# Mutating a nanobody against a (2Fe-2S)-binding protein

A cysteine at the end of a short helix stood out on the target, a (2Fe-2S)-binding protein from Betaproteobacteria: all three binding loops (CDRs) of the starting nanobody touched it.

Target sequence: MPIVKFIDLEGAEHTVEAEIGQSVMQVGIANLVPDLVSECGGNCACASCHALVDEGWLDRLEPPQQLEADMLTCVQDYRSNSRLTCQIKMRPELDGLIVRVVNNGY

Starting nanobody: QVQLQESGGGLVQPGGSLRLSCAASGSDFSKYMFGWYRQPPGKQREWVATITKRGYTLYADSVKGRFAISRDNAKNTVYLQMNDLKPEDTAVYYCNARRRRDRSWGQGTQVTVSS

Predicted starting complex, target first:
């Protein structure tokens, strides 16, 4: 099973197993990673699942589609590696993915 | 910070329609995404619909095909057209706006669907 490393707001690392097809948001919430929230249940309709993908992993992801890109213009503290974690589905190629939790004002 | 005022709630029979309005002031309306949320009696607030800055619309499964969110940038107003209303749609409906660090909620408008 692929693993995901979440780095929380205090810098603590949470290394967790993901099922193929789970979103990164679902993985984090199911494993009680602090400060990950889901106001819209993963429908790409809120900014609560915004996080930073580690720069070494960014080019292994498909670019955000138009809806996600539009939503990202409204997130707090946008960065070039900002993603909505509900839009990233775990697959074997993402084994070891590193995601940094950010303060989204929720 | 943007300020929001909802209106248009009321009592309606099942199968009826209502149109909610959310008037926004105090900031550049075109820079915000907007959403509608609702809080049913005795339950937590739940997401209903979102309209993005570019006008993409998204809906909770429970309201798809019955509700329509829209925005009028010239009037600084967001709407929620609610059709085929059901008793489970009874709630206080809240408008929400978000732009980066600026997030605002309205005070809510009561919608009651009762036979």
């Amino acid at each position: 099973m692929p693993i995901v490393k979440f780095i929380d707001l205090e810098g603590a690392e949470h290394t967790v197993e993901a099922e193929i097809g789970q979103s990164v948001m679902q993985v984090g919430i199911a494993n009680l990673v602090p400060d990950l929230v889901s106001e819209c249940g993963g429908n790409c309709a809120c900014a609560s699942c915004h996080a930073l993908v580690d720069e070494g992993w960014l080019d292994r992801l498909e670019p955000p589609q138009q809806l996600e890109a539009d939503m990202l213009t409204c997130v707090q503290d946008y960065r070039s590696n900002s993603r909505l974690t509900c839009q990233i589905k775990m697959r074997p190629e993402l084994d070891g993915l590193i995601v940094r939790v950010v303060n989204n004002g929720y | 910070q943007v300020q929001l005022q909802e209106s248009g709630g009321g009592l309606v029979q099942p199968g009826g329609s209502l149109r909610l309005s959310c008037a926004a002031s105090g900031s550049d309306f075109s820079k915000y995404m907007f959403g509608w949320y609702r809080q049913p009696p005795g339950k937590q607030r739940e997401w209903v619909a979102t309209i993005t800055k570019r006008g993409y619309t998204l809906y909770a499964d429970s309201v798809k095909g019955r509700f329509a969110i829209s925005r009028d940038n010239a009037k600084n107003t967001v709407y929620l057209q609610m059709n085929d209303l059901k008793p489970e749609d009874t709630a206080v409906y809240y408008c929400n706006a978000r732009r980066r660090r600026d997030r605002s909620w309205g005070q809510g408008t009561q919608v009651t669907v009762s036979s």

That target residue, Cys74, shared its helix with Gln66, Leu67, Asp70, Met71 and Thr73. Nearby target loops contributed Glu39, Ala45, Asp77 and Tyr106, among others.

Nothing was measured in a laboratory: all structures and effects on binding were computed. At each step, a script mutated the parent, meaning the best nanobody so far, and the variant was compared with it.

## Step 1: R54D/L58F/R99Y/R101W

In CDR2, Arg54 touched target Asp70, and Leu58 lay against target Ala45 and Leu67. In CDR3, Arg99 grazed target Cys74, and Arg101 formed a salt bridge with target Asp77.

The variant ranked far worse and could not be placed reliably on the target. An aspartate facing Asp70 may have been repelled, but any of the mutations could have contributed.

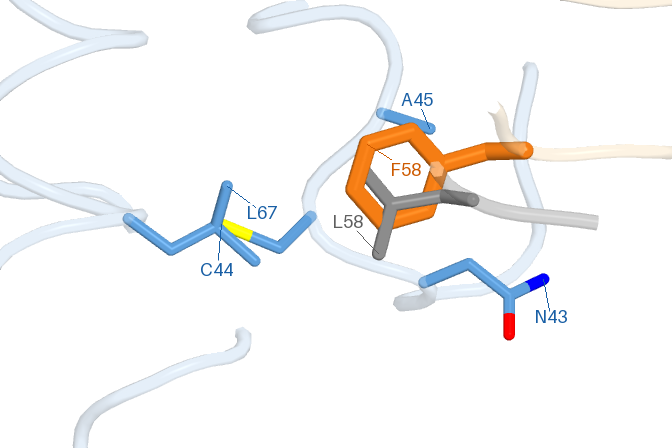
L58F near target Ala45 and Leu67, with the old side chain in gray, the new one in orange and target residues in blue. The close-ups each come from a single predicted structure, whose polar contacts are dashed; the text goes by what most predictions agree on, which may be fewer bonds.

## Step 2: R100Y/R101K

Arg100 in CDR3 made a backbone-to-backbone hydrogen bond with target Cys74, while Arg101 met target Gln76 and Asp77.

The calculation disfavored the pair and left its contacts uncertain. Lysine retains the charge and tyrosine can make the same backbone bond, so preserving those features was apparently not enough.

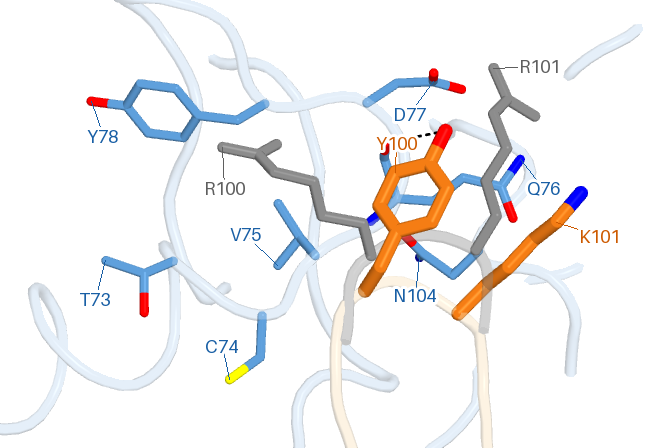
R100Y/R101K beside target Cys74, Gln76 and Asp77.

## Step 3: K31M/R54H/L58Y/R101S

Lys31 in CDR1 brushed target Cys74. Arg54 and Arg101 faced target Asp70 and Asp77, respectively, and Leu58 covered target Ala45 and Leu67.

The modelled interaction got much weaker, with no dependable structure. Removing so much positive charge opposite an acidic surface was one plausible cause, and crowding by the nanobody's Tyr58 another.

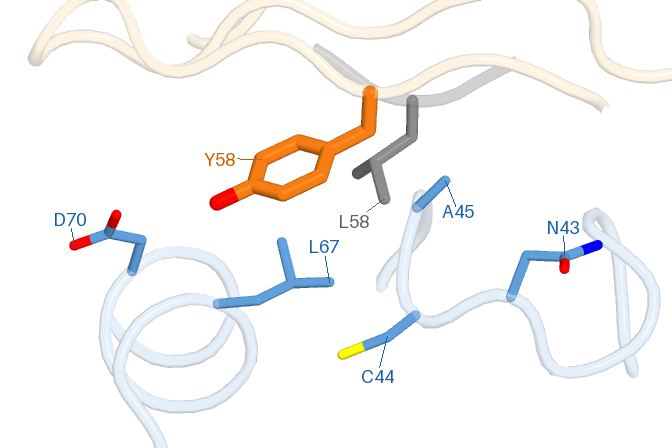
L58Y near target Asn43, Ala45 and Leu67.

## Step 4: T50Y/Y56S/R100Y/R103N

In CDR2, Thr50 hydrogen-bonded to the backbone of target Ala45, and Tyr56 lay across target Gln66, Leu67 and Asp70. In CDR3, Arg100 and Arg103 bonded to the target backbone at Cys74 and Gly105, respectively.

This set was strongly disfavored, and its binding geometry was unresolved. Tyrosine may simply have been too large for the space that Thr50 occupied.

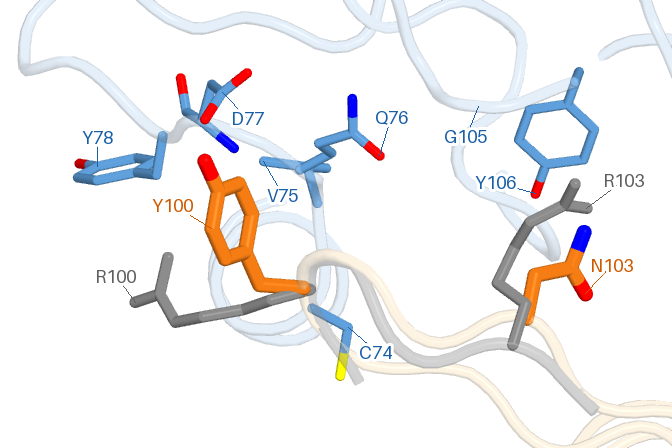
R100Y/R103N, laid onto the earlier design's pose, near target Cys74, Gly105 and Tyr106.

## Step 5: R54K/Y56E/R98G/R100A

Arg54 and Tyr56 both touched target Asp70. Arg98 in CDR3 rested on target Ala47 and Tyr106 and, like Arg100, bonded to the backbone of target Cys74.

The design ranked far worse and yielded no trustworthy contacts. Glutamate near Asp70 could have caused repulsion, while glycine could have loosened CDR3.

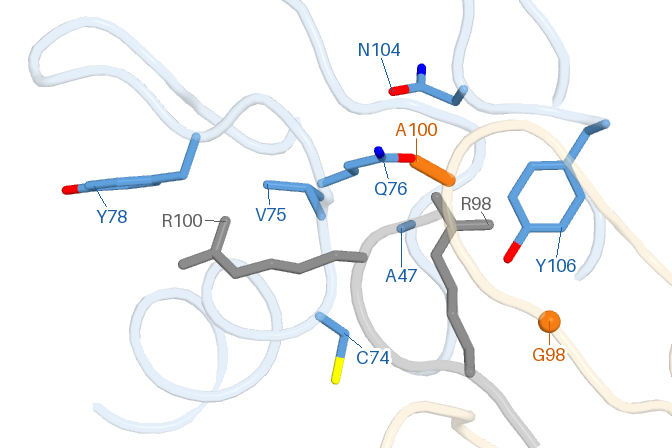
R98G/R100A among target Ala47, Cys74, Asn104 and Tyr106.

## Step 6: M33F/L58F/R99A/R100Y

Met33 in CDR1 nestled against the target's sulfur-containing Cys46, Met71 and Cys74. Leu58 touched target Ala45 and Leu67, while Arg99 skimmed target Cys74 and Arg100 bonded to its backbone.

The calculation heavily disfavored this combination. With no reliable structure, and with L58F and R100Y already present in other losing sets, the result said little about M33F itself.

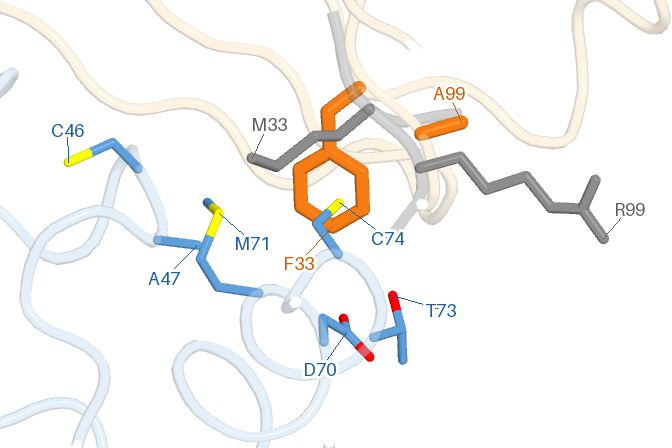
M33F/R99A near target Cys46, Met71 and Cys74.

## Step 7: L58F/R100H

Leu58 supplied nonpolar contact with target Ala45 and Leu67, and Arg100 held the backbone of target Cys74.

The modelled interaction became far weaker, and no convincing placement emerged. Every variant with an aromatic ring at nanobody position 58 had now fared badly, suggesting limited room, although that change was never made alone.

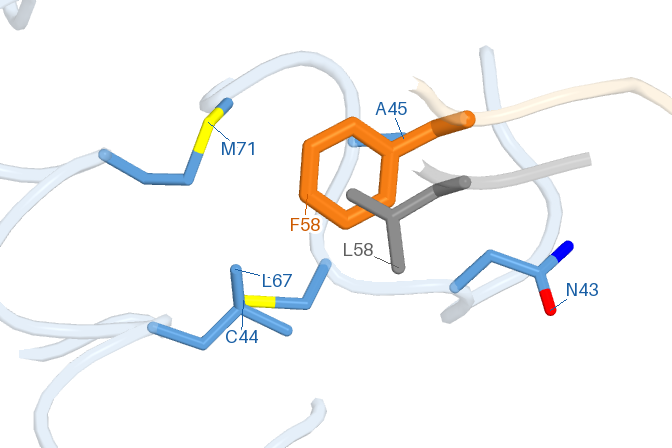
L58F beside target Ala45, Leu67 and Met71.

## Step 8: T52Y/R103I

Thr52 in CDR2 hydrogen-bonded to target Asp70 and touched Met71 on the same helix. Arg103 met target Gly105 and Tyr106.

The variant ranked worse, so the starting nanobody remained the parent. Its contacts were uncertain, but tyrosine may have crowded the helix, and an isoleucine side chain cannot form hydrogen bonds.

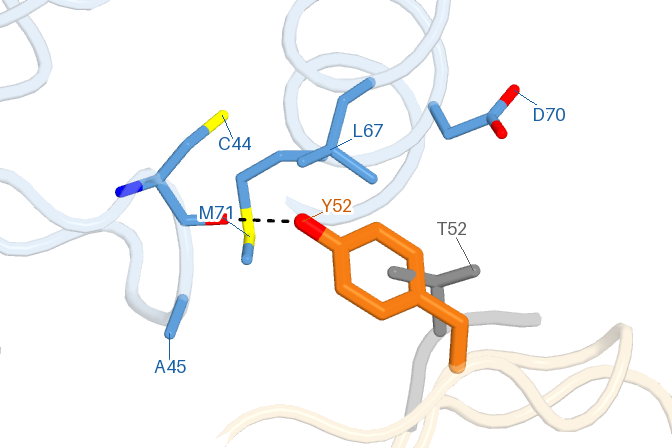
T52Y near target Leu67, Asp70 and Met71.

## Step 9: T52S/Y56H/L58V/R99W

Thr52 and Tyr56 hydrogen-bonded to target Asp70 and Gln66, respectively. Leu58 sat on target Ala45 and Leu67, and Arg99 scarcely reached target Cys74.

This variant ranked better and became the parent. Ser52 kept the bond to Asp70, Val58 kept leucine's partners, His56 leaned on target Leu67, and Trp99 brushed target Thr73 and Cys74. The nanobody's Arg103 gained a salt bridge to target Glu39, although its Lys53, Arg54 and Arg98 each gave up some contact. Smaller CDR2 side chains may have let the nanobody settle more comfortably, but no single mutation could be credited.

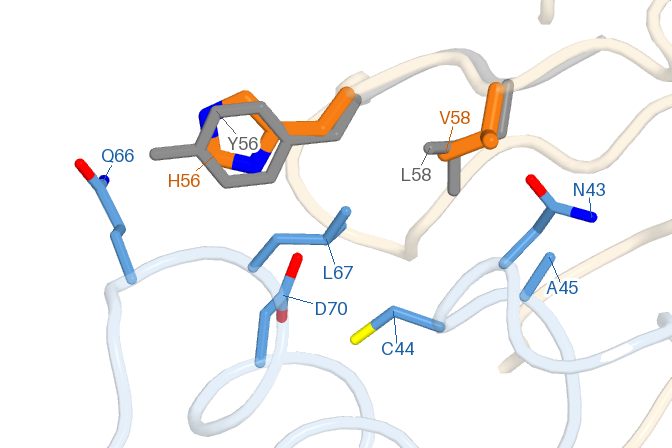
L58V/Y56H beside target Ala45, Gln66, Leu67 and Asp70.

## Step 10: T50V/R103K

Thr50 bonded to the backbone of target Ala45, while Arg103 paired with target Glu39 and lay against target Tyr106.

The modelled interaction got weaker. Val50 touched target Ala45 and Met71 without the hydrogen bond, and Lys103 bonded to target Gln76 in place of arginine's partners. The nanobody's Arg98 also shifted its contacts toward Tyr106. Either lost polar interaction could explain the decline: valine mimics threonine's shape and lysine shares arginine's charge, yet neither reproduced the original contacts.

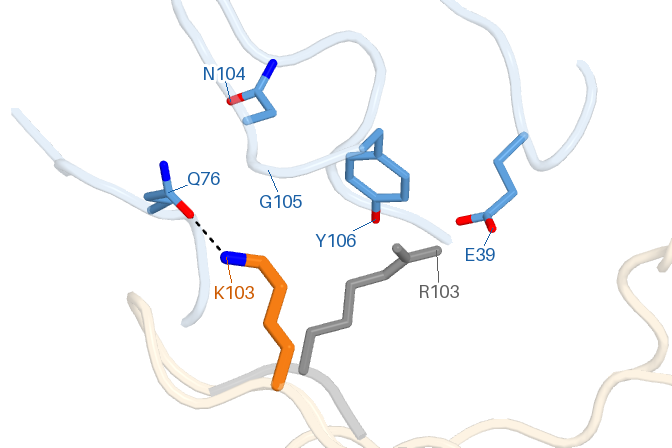
R103K among target Glu39, Gln76 and Tyr106.

## Step 11: T50L/V58Q

Thr50 and Val58 both rested on target Ala45, with Val58 also reaching target Leu67.

The pair ranked far worse, with no credible arrangement of the complex. Leucine added bulk and removed a hydroxyl, while glutamine brought a polar group to a nonpolar patch. Either could have spoiled the fit.

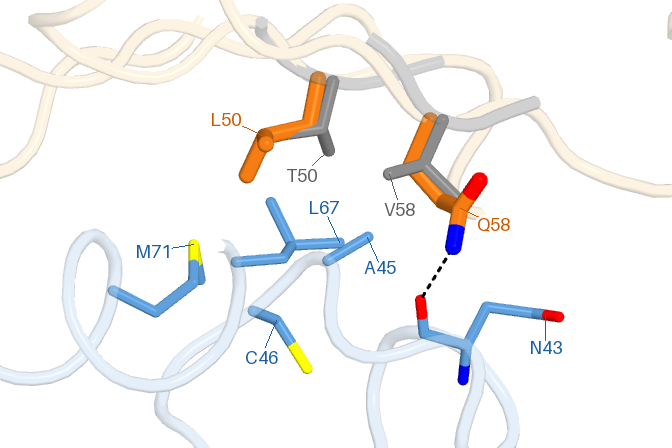
T50L/V58Q around target Ala45, Leu67 and Met71.

## Step 12: H56R/R103T

His56 touched target Leu67, and Arg103 engaged target Glu39 and Tyr106.

The ranking was essentially unchanged, and the parent was kept. Arg56 made a hydrogen bond to target Gln66 and a salt bridge to target Asp70. Thr103, however, found no lasting partner, and framework Tyr37 lost its hydrogen bond to target Glu39. A gain on one side of the interface may have offset a loss on the other.

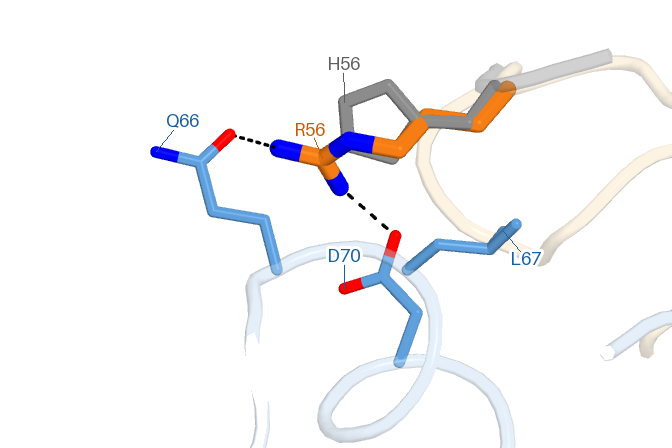
H56R beside target Gln66, Leu67 and Asp70.

## Step 13: R98H/R101Y

Arg98 contacted target Ala47, Cys74 and the Asn104 backbone. Arg101 lay on target Gln76 and paired with target Asp77.

The calculation favored this variant, making it the new parent. Tyr101 rested against Gln76 and Asp77 and hydrogen-bonded to the latter, whereas His98 only grazed the target. Tyrosine's ring and hydroxyl may have substituted well for the salt bridge, but the contacts did not clearly explain the gain.

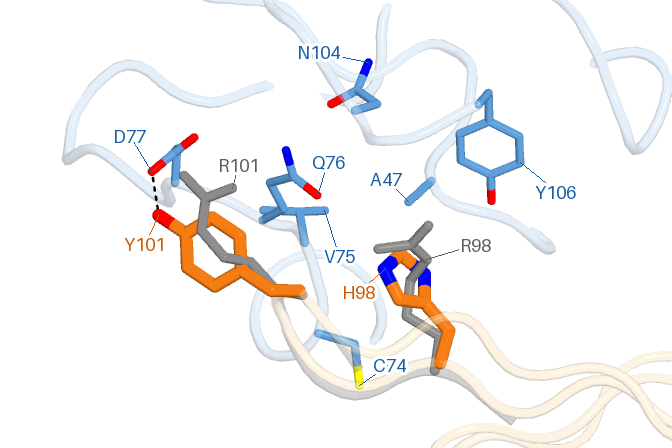
R98H/R101Y near target Ala47, Cys74, Gln76 and Asp77.

## Step 14: H98R/W99S

His98 lightly touched target Ala47, Cys74 and Tyr106, while Trp99 now sat against target Thr73 and Cys74.

The result ranked worse. Arg98 recovered its earlier contacts, but Ser99 hardly reached Cys74. The nanobody's Arg100 lost its backbone bond to that cysteine, and Tyr101 lost its packing against target Gln76 and its bond to target Asp77. Tryptophan may have helped hold CDR3 in position, though the returning arginine could also have displaced the loop.

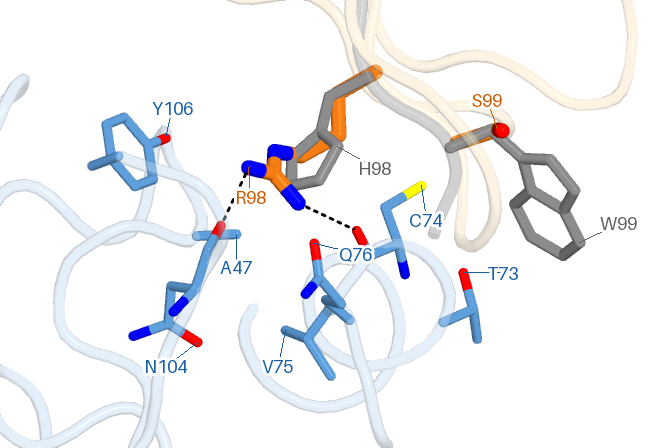
H98R/W99S near target Ala47, Thr73, Cys74 and Asn104.

## Step 15: M33Y/K53S

Met33 lay against target Cys46, Met71 and Cys74, and Lys53 in CDR2 hydrogen-bonded to target Thr73.

The modelled interaction got stronger, and both mutations were carried forward. Tyr33 preserved methionine's contacts and added a hydrogen bond to the backbone of target Ala47. Ser53 made only glancing contact, but its neighbors Ser52 and His56 engaged target Asp70 more fully. The benefit could have come from tyrosine's added bond, a better seated CDR2, or both.

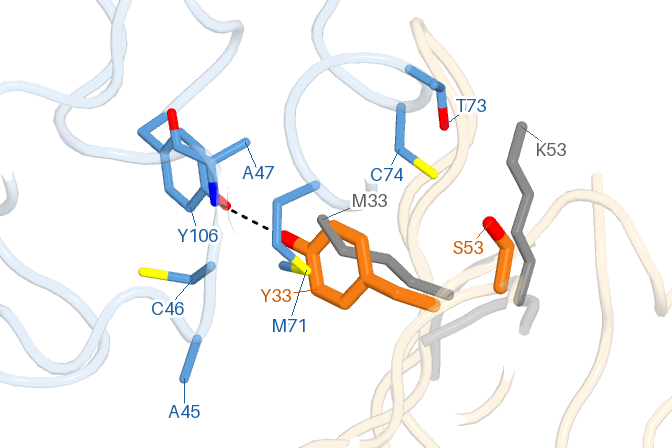
M33Y/K53S among target Cys46, Ala47, Met71, Thr73 and Cys74.

## Step 16: R54K/H98I/R100D/Y101Q

Arg54 now formed a salt bridge with target Asp70, and His98 remained in light contact around target Cys74. Arg100 bonded to that cysteine's backbone, and Tyr101 to target Asp77.

The calculation strongly disfavored the variant, and the parent stayed. Lys54 lost the salt bridge, Gln101 lost the hydrogen bond, and Ile98 made little contact. Asp100 kept the backbone bond but brought a negative charge close to Asp77. Poorer pairing with the target's aspartates was the likely cost.

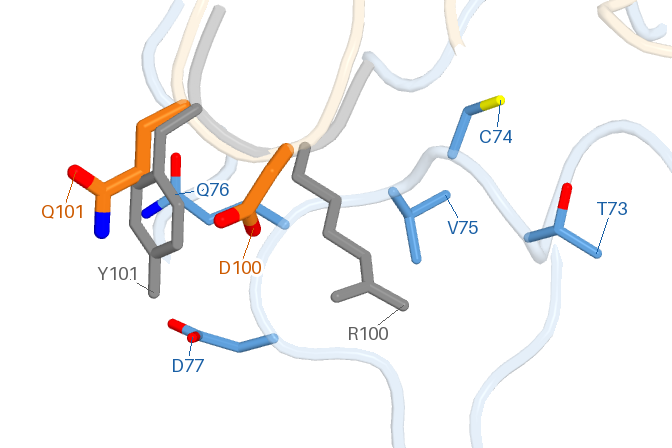
R100D/Y101Q beside target Cys74, Gln76 and Asp77.

## The resulting nanobody

The best design came from step 15 and ranked far better than the start, with a confidently predicted interface. It carried M33Y/T52S/K53S/Y56H/L58V/R98H/R99W/R101Y.

Final sequence: QVQLQESGGGLVQPGGSLRLSCAASGSDFSKYYFGWYRQPPGKQREWVATISSRGHTVYADSVKGRFAISRDNAKNTVYLQMNDLKPEDTAVYYCNAHWRYDRSWGQGTQVTVSS

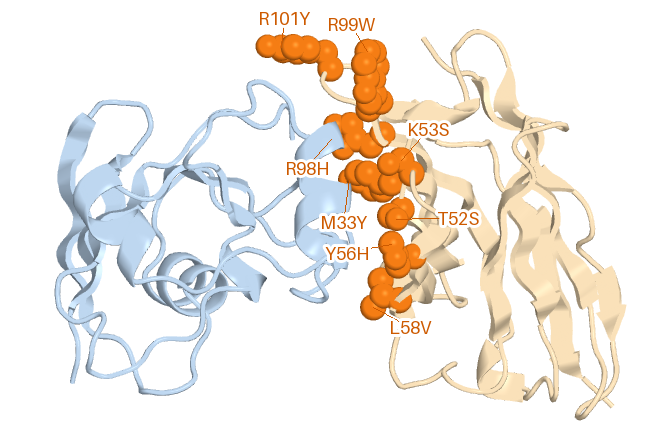
The final complex, with the target in pale blue, the nanobody in pale orange and side chains that differ from the start as orange spheres.

## What this target wants from a binder

Because mutations always came in groups, preferences at individual positions remain inferences. At the center, the predictions favored aromatic side chains: Tyr33 against target Cys46, Met71 and Cys74, and Trp99 against Cys74. In CDR2 they favored compact residues, with hydroxyls on Thr50 and Ser52 for target Ala45 and Asp70, and nonpolar Val58 on target Ala45 and Leu67. Framework Trp47, never mutated, covered target Cys40, Asn43 and Ala45.

Opposite the target's acidic residues, the favored design offered positive charges or hydrogen-bond donors: Arg54 and His56 for Asp70, Tyr101 for Asp77, and Arg103 for Glu39. It also retained Arg100 and its backbone bond to target Cys74, while nanobody positions 53 and 98 needed little direct contact.

The predictions argued against aromatic bulk at nanobody positions 50, 52 and 58, against losing the hydroxyl at 50, and against acidic side chains at 54, 56 or 100, near the target's own aspartates.